Designing a minibinder against a Streptosporangiales helix-turn-helix protein

The binder covers a mixed surface on its target, a helix-turn-helix protein from Streptosporangiales. It takes in the largely hydrophobic face of a helix near the C-terminus, the end of a helix near the N-terminus, and loops where acidic and nonpolar side chains lie together.

Target sequence: MRDTSETPTPREQERERVIAERIQRALTGKSDKELQAALGWSSSQIGRAKRGEMTNPTAKTMGALQTLFPDIPLGYWAGEAAPSDETPSAEMLVLTRSIGDLDEEARQQIVDFANMVRRVHGLPPVNK

Starting binder, 64 residues: PSLREEAERGAVRLIAYLEDRIPETRREIREMARNGEDPSRARRRLVRLTEILIDVQAYREAHR

Structure prediction before any mutation:
Amino acid sequence: MRDTSETPTPREQERERVIAERIQRALTGKSDKELQAALGWSSSQIGRAKRGEMTNPTAKTMGALQTLFPDIPLGYWAGEAAPSDETPSAEMLVLTRSIGDLDEEARQQIVDFANMVRRVHGLPPVNK
Amino acid sequence: PSLREEAERGAVRLIAYLEDRIPETRREIREMARNGEDPSRARRRLVRLTEILIDVQAYREAHR
């Protein structure tokens, strides 16, 4: 009996990448000490998450992430409502593209920062 | 100051702005709920602001 269900489909692979990237990005801005205190994870678990290796978090893990980031809906950590427009090459480019729903003041603050980052990387500025 | 120093200062300013704007958006959502208004758009804004805060904090850590 041949069973390929254990190999992720391209859609499942993309969802796993989104999950791992979301977790990695969220945790990278926090120290390992802060994360150990907040999540109760070992240094090894934190290290794997920060390397983008956590692709299938348990419900307990998602609950811990919800507690740490209460304004983020729980489905975010499961890859639900994945922003299809995230760019792997530059985080700030994704931020610029994603801000259309924000008020003008928020957009201006974010665009100003994005343009500072783009200048560091030799990229042309963007307008919003 | 170098371009990286300028970007770091910009990150600090944006984080400070977001740390003020996020609680303000939470209050807006609570007021909308009390008034029977649909808070969906404000909730989407809150999620987006929080995502950006996460990204800016990750940027700073990656470039320390």
């Amino acid at each position: 009996m041949r069973d390929t269900s254990e190999t992720p489909t391209p859609r499942e692979q993309e969802r796993e990448r989104v999950i791992a990237e979301r977790i990695q990005r969220a945790l990278t801005g926090k120290s390992d000490k802060e994360l150990q205190a907040a999540l109760g994870w070992s240094s090894s678990q934190i290290g794997r998450a920060k390397r983008g290796e956590m692709t299938n978090p348990t419900a307990k893990t998602m609950g811990a992430l919800q507690t740490l980031f209460p304004d983020i809906p729980l489905g975010y950590w499961a890859g639900e409502a994945a922003p299809s427009d995230e760019t792997p090459s530059a985080e700030m480019l994704v931020l610029t593209r994603s801000i259309g729903d924000l008020d003008e003041e928020a957009r201006q603050q974010i665009v100003d920062f994005a343009n500072m980052v783009r200048r560091v990387h030799g990229l042309p500025p963007v307008n919003k | 100051p170098s371009l990286r120093e300028e970007a770091e200062r910009g990150a600090v300013r944006l984080i400070a702005y977001l740390e003020d704007r996020i609680p303000e958006t939470r209050r807006e959502i609570r007021e909308m709920a009390r008034n029977g208004e649909d808070p969906s758009r404000a909730r989407r804004r809150l999620v987006r602001l929080t995502e950006i805060l996460i990204d800016v904090q990750a940027y700073r850590e990656a470039h320390r």

At the start, binder helix 1 lies along the target's C-terminal helix, from Glu105 to Val120. Binder helix 2 reaches from the target loops around Asp71 and Leu102 to target Arg25 and Phe113. All structures and outcomes here are computed predictions, not laboratory measurements. Each step alters the current lead, the best design so far, and is compared with it.

The first step is E51F, at a helix 2 glutamate that rests against target Tyr76. When it is introduced into the starting design, predicted binding improves, and the change is kept. The phenylalanine touches target Ile72 as well as Tyr76, and binder Arg48 gains a salt bridge to target Asp101. An aromatic ring probably suits this nonpolar patch better than a carboxylate does.

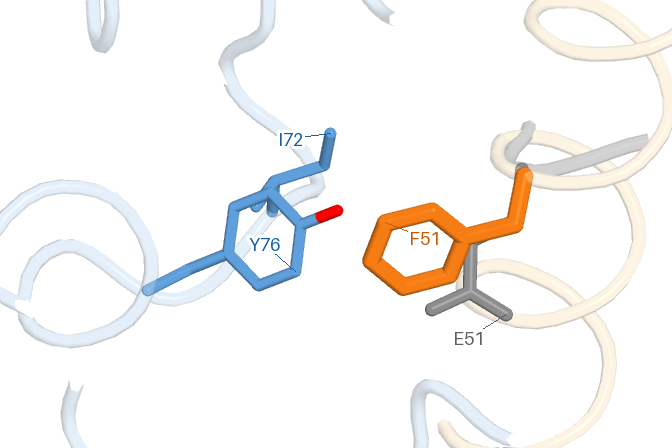
E51F beside target Ile72 and Tyr76, with the old side chain in gray, the new one in orange and target residues in blue. These views use one predicted model apiece and draw its polar contacts as dashes; the text counts only contacts that most of the models share.

Next, L3I, G10I, A11G and L14F come together in helix 1. Leu3 touches target Arg119 and Val120, Gly10 grazes target Phe113 and Met116, Ala11 meets target Phe113, and Leu14 lies against target Gln109, Ile110 and Phe113. The set seems to diminish predicted affinity greatly and is dropped. Binder Ile10 adds packing around target Asp112, Phe113 and Met116, but the other changed positions each give up some contact. The fit along the target helix may be disturbed, though no single change can be blamed.

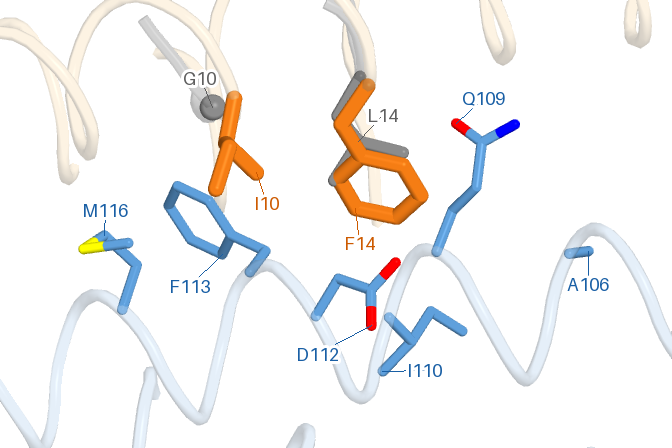
L14F and G10I with target residues including Gln109, Ile110, Phe113 and Met116.

T50R replaces a helix 2 threonine that sits against target Ile72. With it in place, modelled binding is weaker than for the current lead. The arginine leans on target Asp71 instead, and farther along the helix the contacts with target Thr28 and Gly29 disappear. The longer side chain may shift how helix 2 sits.

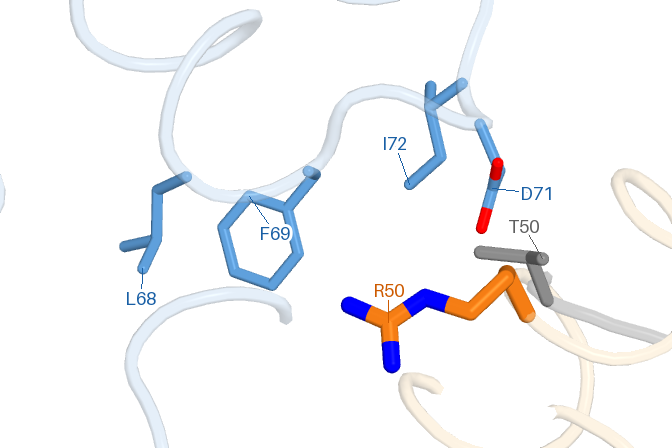
T50R near target Phe69, Asp71 and Ile72.

T50H puts a ring in place of the same threonine beside target Ile72. Should this change be made, recognition of the target is expected to deteriorate. Histidine hydrogen bonds to target Asp71 but leaves Ile72, and the new bond apparently does not make up for the fit of the compact threonine, which stays.

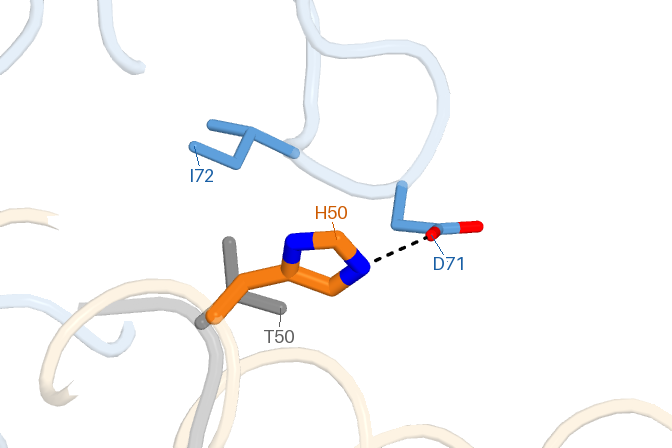
T50H with target Asp71 and Ile72.

Y17F removes the hydroxyl from a helix 1 tyrosine that lies on target Glu105, Ala106 and Gln109 and hydrogen bonds to the Ala106 backbone. When it enters the current lead, computed binding improves, so it is carried forward with E51F. Phenylalanine keeps the same neighbors without the hydrogen bond. The ring seems to be what matters, and the hydroxyl may cost more to take out of water than its bond repays.

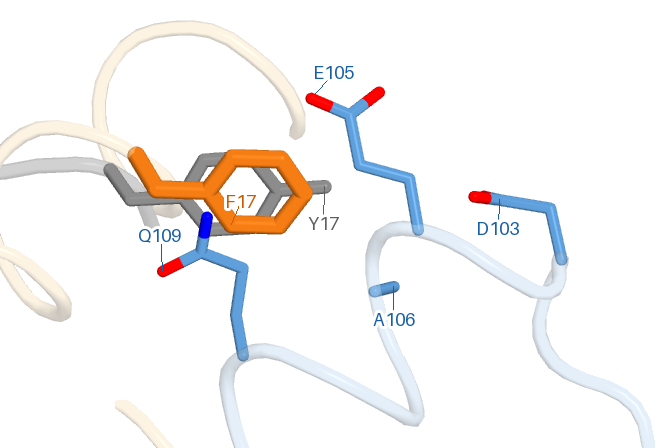
Y17F against target Glu105, Ala106 and Gln109.

T50R is now tried in this new lead, where binder Thr50 still touches target Ile72. It seems to lower predicted affinity. The arginine finds no stable partner, while binder Ile54 loses target Phe69 and binder Ala58 loses target Thr28, again suggesting that bulk here unsettles helix 2.

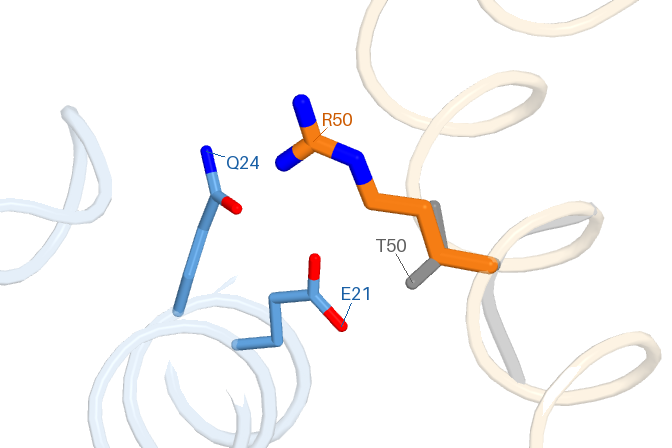
T50R with the old binder laid onto the new pose, showing target Glu21 and Gln24.

I52K changes a helix 2 isoleucine that contacts target Ile110. With lysine there, predicted binding is far weaker than for the current lead. The binder can no longer be placed reliably, so its new contacts are unknown. A likely cause is the cost of pressing a charge against a hydrophobic spot.

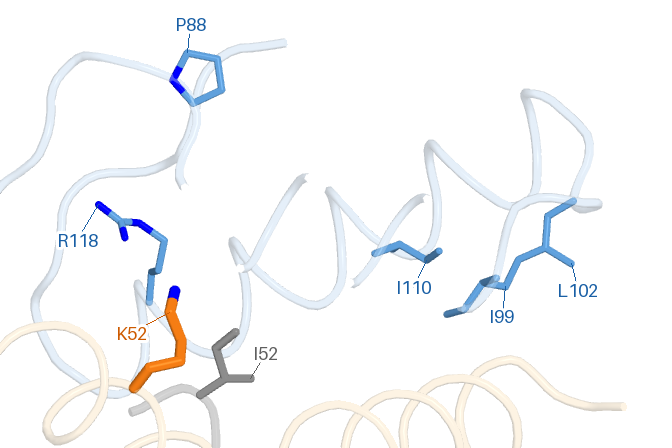
I52K with target residues including Ile99, Leu102 and Ile110.

I54A shortens a helix 2 side chain that meets target Arg25, Ala26 and Phe69. Should it be made, recognition is expected to deteriorate sharply. Alanine holds no lasting contact, and binder Arg48 and Thr50 lose their links to target Asp101 and Ile72, respectively. The isoleucine probably serves as an anchor that a methyl group cannot replace.

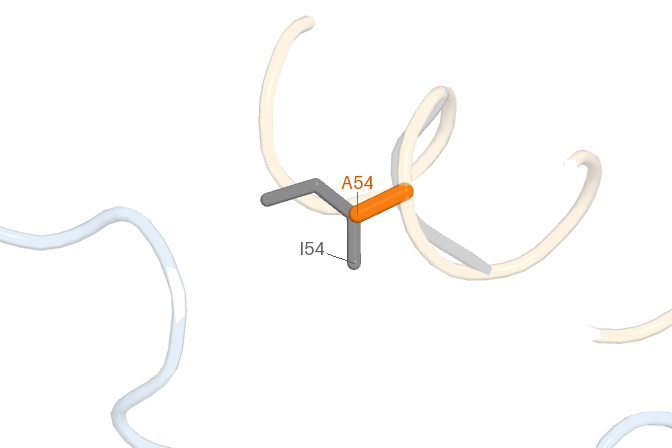
I54A with the old binder laid onto the new pose and no target residue near enough to draw.

A11M lengthens the helix 1 alanine that faces target Phe113. When it is introduced, modelled binding declines steeply. Methionine still touches that ring, and binder Tyr59 even gains a hydrogen bond to target His121, so the contacts do not explain the result. There may be room for only a small side chain.

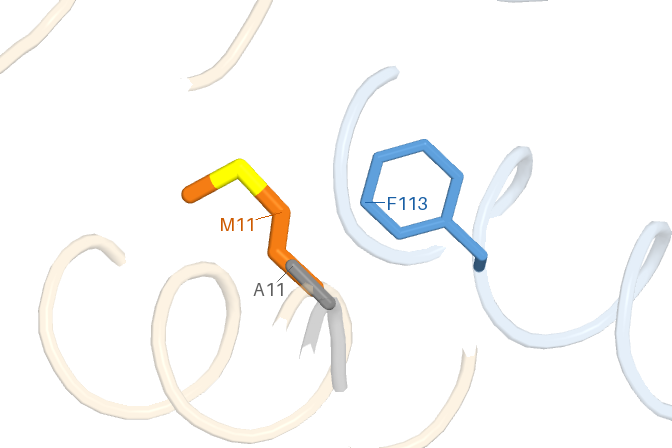
A11M next to target Phe113.

Q57R alters a helix 2 glutamine resting on target Gly29. The change seems to cut predicted affinity severely. The arginine ends up close to target Lys30, and repulsion between the positive charges is the likely reason.

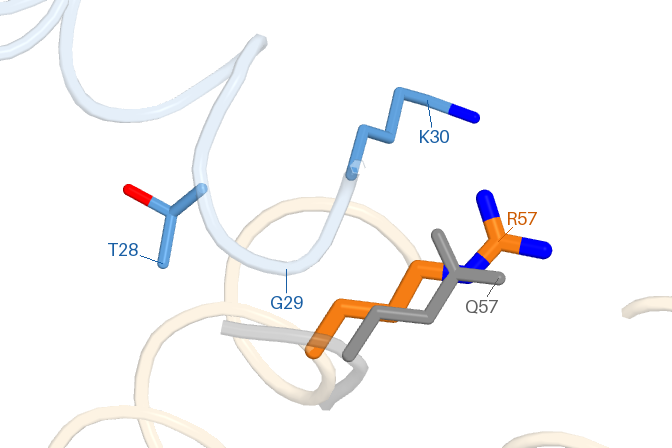
Q57R with target Thr28, Gly29 and Lys30.

A7G, F17Q, L46F and A58M span both helices. Ala7 lightly brushes target Phe113, Met116 and Val120, Phe17 covers target Glu105, Ala106 and Gln109, Leu46 meets target Asp71, and Ala58 meets target Thr28. With all of them in place, computed binding is much weaker than for the current lead. No dependable arrangement of the complex emerges. Losing the ring at position 17 or putting glycine in a helix could contribute, but the effects cannot be separated.

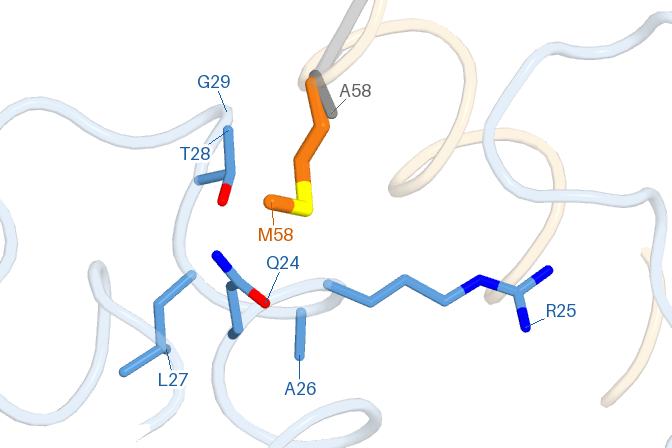
A58M with the variant laid onto the earlier design's pose, beside target Gln24 through Gly29.

F51E returns glutamate to the position where phenylalanine now touches target Ile72, Tyr76 and Thr87. Should the reversal be made, recognition is predicted to worsen. The glutamate forms a salt bridge with target Arg97, while binder Arg48 loses its bridge to target Asp101. The new charge pair appears to be worth less than the ring's nonpolar packing.

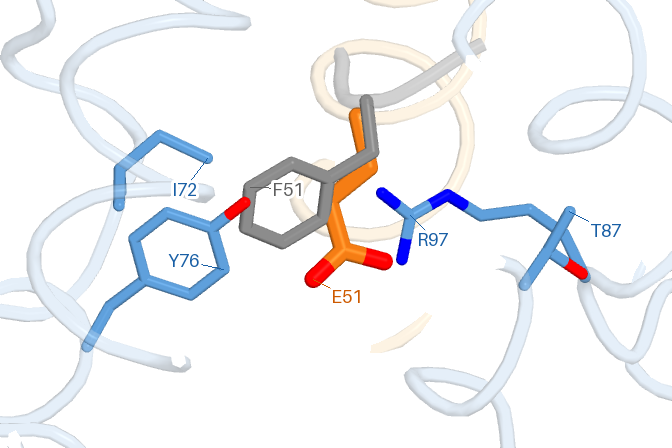
F51E among target Ile72, Tyr76, Thr87 and Arg97.

D55S replaces the helix 2 aspartate that forms a salt bridge with target Arg25. When serine is introduced, predicted binding declines. It only skims target Pro88 and Leu93, and the missing charge pair probably accounts for the loss.

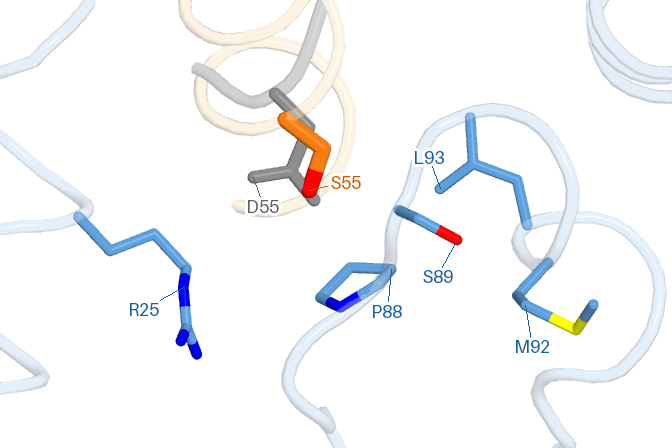
D55S with target residues including Arg25, Pro88 and Leu93.

Another step combines S2T, I29V, I52T and E61A. Ser2, in a loop, and Ile29, in helix 1, have no regular contact with the target. In helix 2, Ile52 touches target Ile110 and Glu61 touches target Thr28. The combination seems to enhance predicted affinity and becomes the current lead. Binder Thr52 still meets target Ile110, Ala61 scarcely reaches the target, and positions 2 and 29 remain off the interface. Binder Arg4 and Arg48 lose interactions, so the contacts do not explain the gain, and no one change earns the credit. In this setting, position 52 at least tolerates a smaller, uncharged, branched residue.

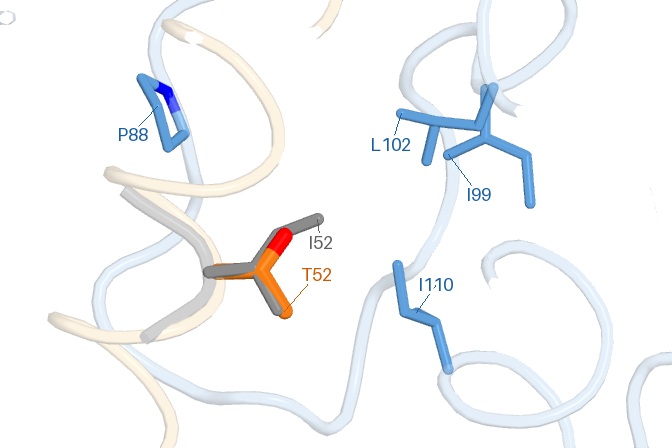
I52T with target Pro88, Ile99, Leu102 and Ile110.

F17L, R45K, I54A and A61E follow. Phe17 lies on target Glu105, Ala106 and Gln109, Arg45 on target Asp101 and Leu102, and Ile54 on target Arg25, Ala26 and Phe69, while Ala61 grazes target Thr28 and Gly29. With these changes, modelled binding is far weaker than for the current lead, and the binder's placement is uncertain. I54A is a plausible cause, given its effect alone, though the others may add to it.

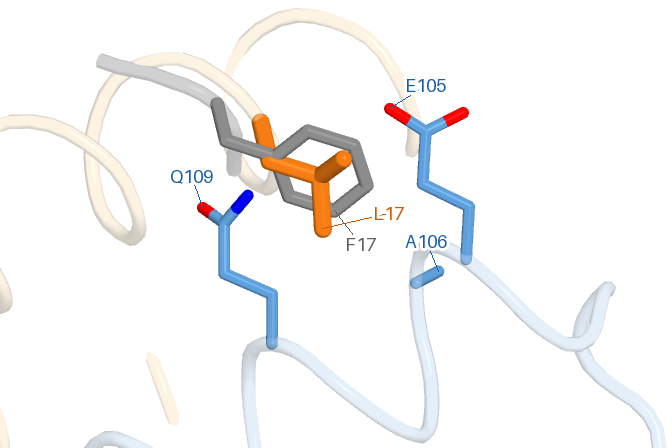
F17L beside target Glu105, Ala106 and Gln109.

F17R, R44L, R45M and D55L are also made as a group. Binder Phe17 and Arg45 have the contacts just described, and Arg44 and Asp55 form salt bridges with target Asp101 and Arg25, respectively. Should the group be introduced, recognition is expected to deteriorate greatly. The modelled complex is too uncertain to read contacts from. Removing charge pairs along with an aromatic contact may be responsible, but each change's share is unknown.

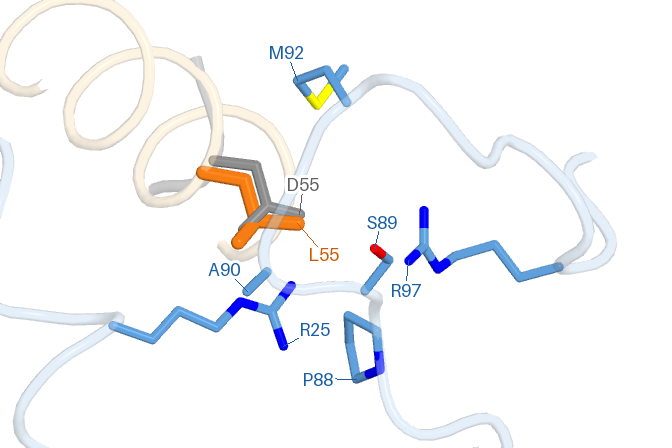
D55L with the variant laid onto the earlier design's pose, near target Arg25, Pro88, Met92 and Arg97.

T50R is applied to the updated lead, whose Thr50 again rests on target Ile72. When it goes in, computed binding declines. This time arginine keeps the Ile72 contact and adds a salt bridge to target Asp71, so the contacts offer no explanation. A preference for a compact side chain would fit all the results at this position.

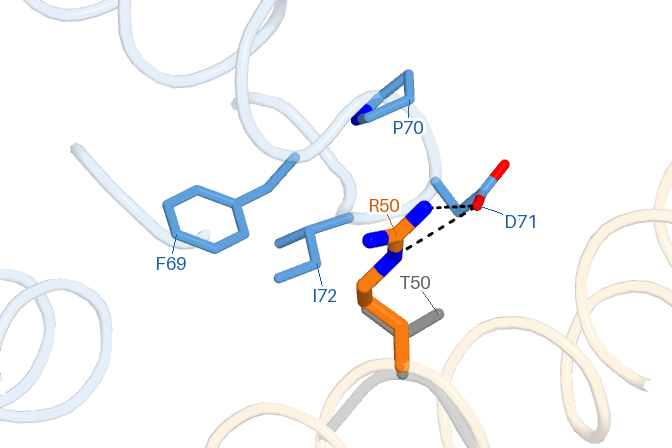
T50R alongside target Phe69, Pro70, Asp71 and Ile72.

F51E is likewise tried in this lead, where the ring touches target Ile72 and Tyr76. It seems to diminish predicted affinity by a wide margin. Glutamate once more pairs with target Arg97 and leaves the nonpolar patch, which supports the idea that covering the patch matters more.

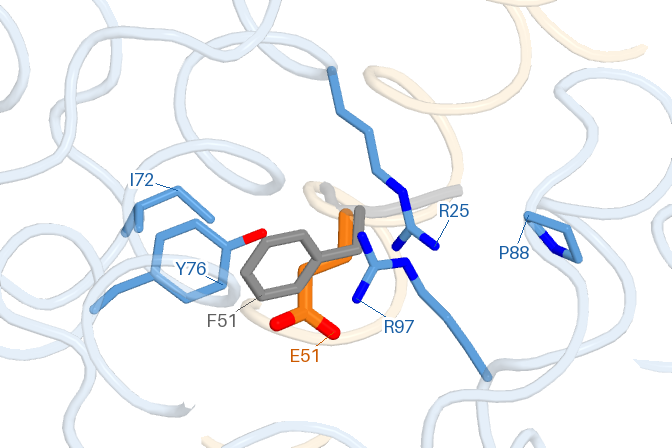
F51E with target residues including Ile72, Tyr76 and Arg97.

L46Y exchanges a helix 2 leucine that lies against target Asp71. With tyrosine in place, predicted binding is far weaker than for the current lead. It touches the same target residue, so the contacts leave the drop unexplained, although the larger, stiffer side chain may fit poorly.

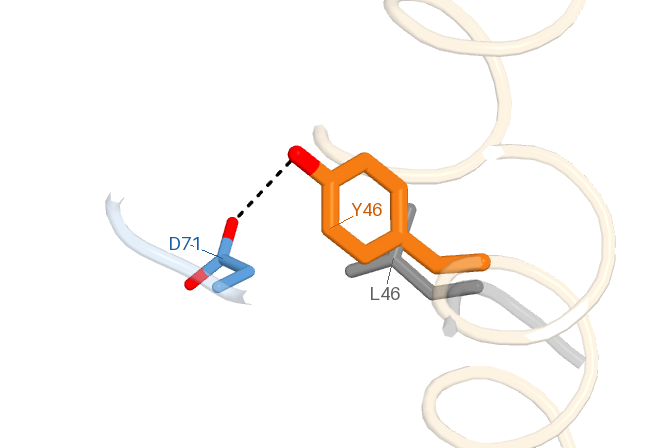
L46Y next to target Asp71.

The best design overall carries S2T, Y17F, I29V, E51F, I52T and E61A. It is predicted to bind far better than the starting design, and its interface is modelled with confidence.

Final sequence: PTLREEAERGAVRLIAFLEDRIPETRREVREMARNGEDPSRARRRLVRLTFTLIDVQAYRAAHR

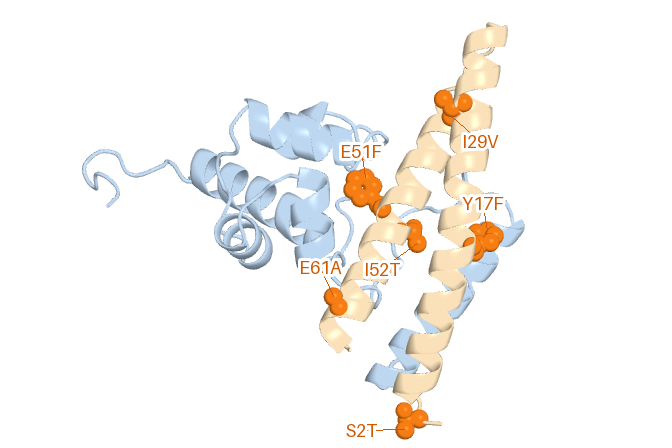
The whole final complex, with the target in pale blue, the binder in pale orange and side chains that differ from the start as orange spheres.

Against this target, the predictions favor closely fitted nonpolar contacts flanked by complementary charges. On binder helix 2, they favor phenylalanine at 51 over target Ile72 and Tyr76, a substantial hydrophobic residue such as isoleucine at 54 against target Ala26 and Phe69, and aspartate at 55 opposite target Arg25. Position 50 does best with a compact threonine, and position 52 accepts isoleucine or threonine against target Ile110. On helix 1, they favor phenylalanine at 17 over target Ala106 and alanine at 11 facing target Phe113. Binder Leu14, Val56 and Tyr59 also surround that target ring, and binder Arg21, Arg26 and Arg44 pair with acidic target residues, although none of these is tested alone.

The predictions disfavor charge at binder positions 51 and 52, larger side chains at 11, 46 and 50, trimming position 54, and a positive charge at 57 beside target Lys30. They give little reason to trade a well-seated side chain for an extra hydrogen bond or salt bridge.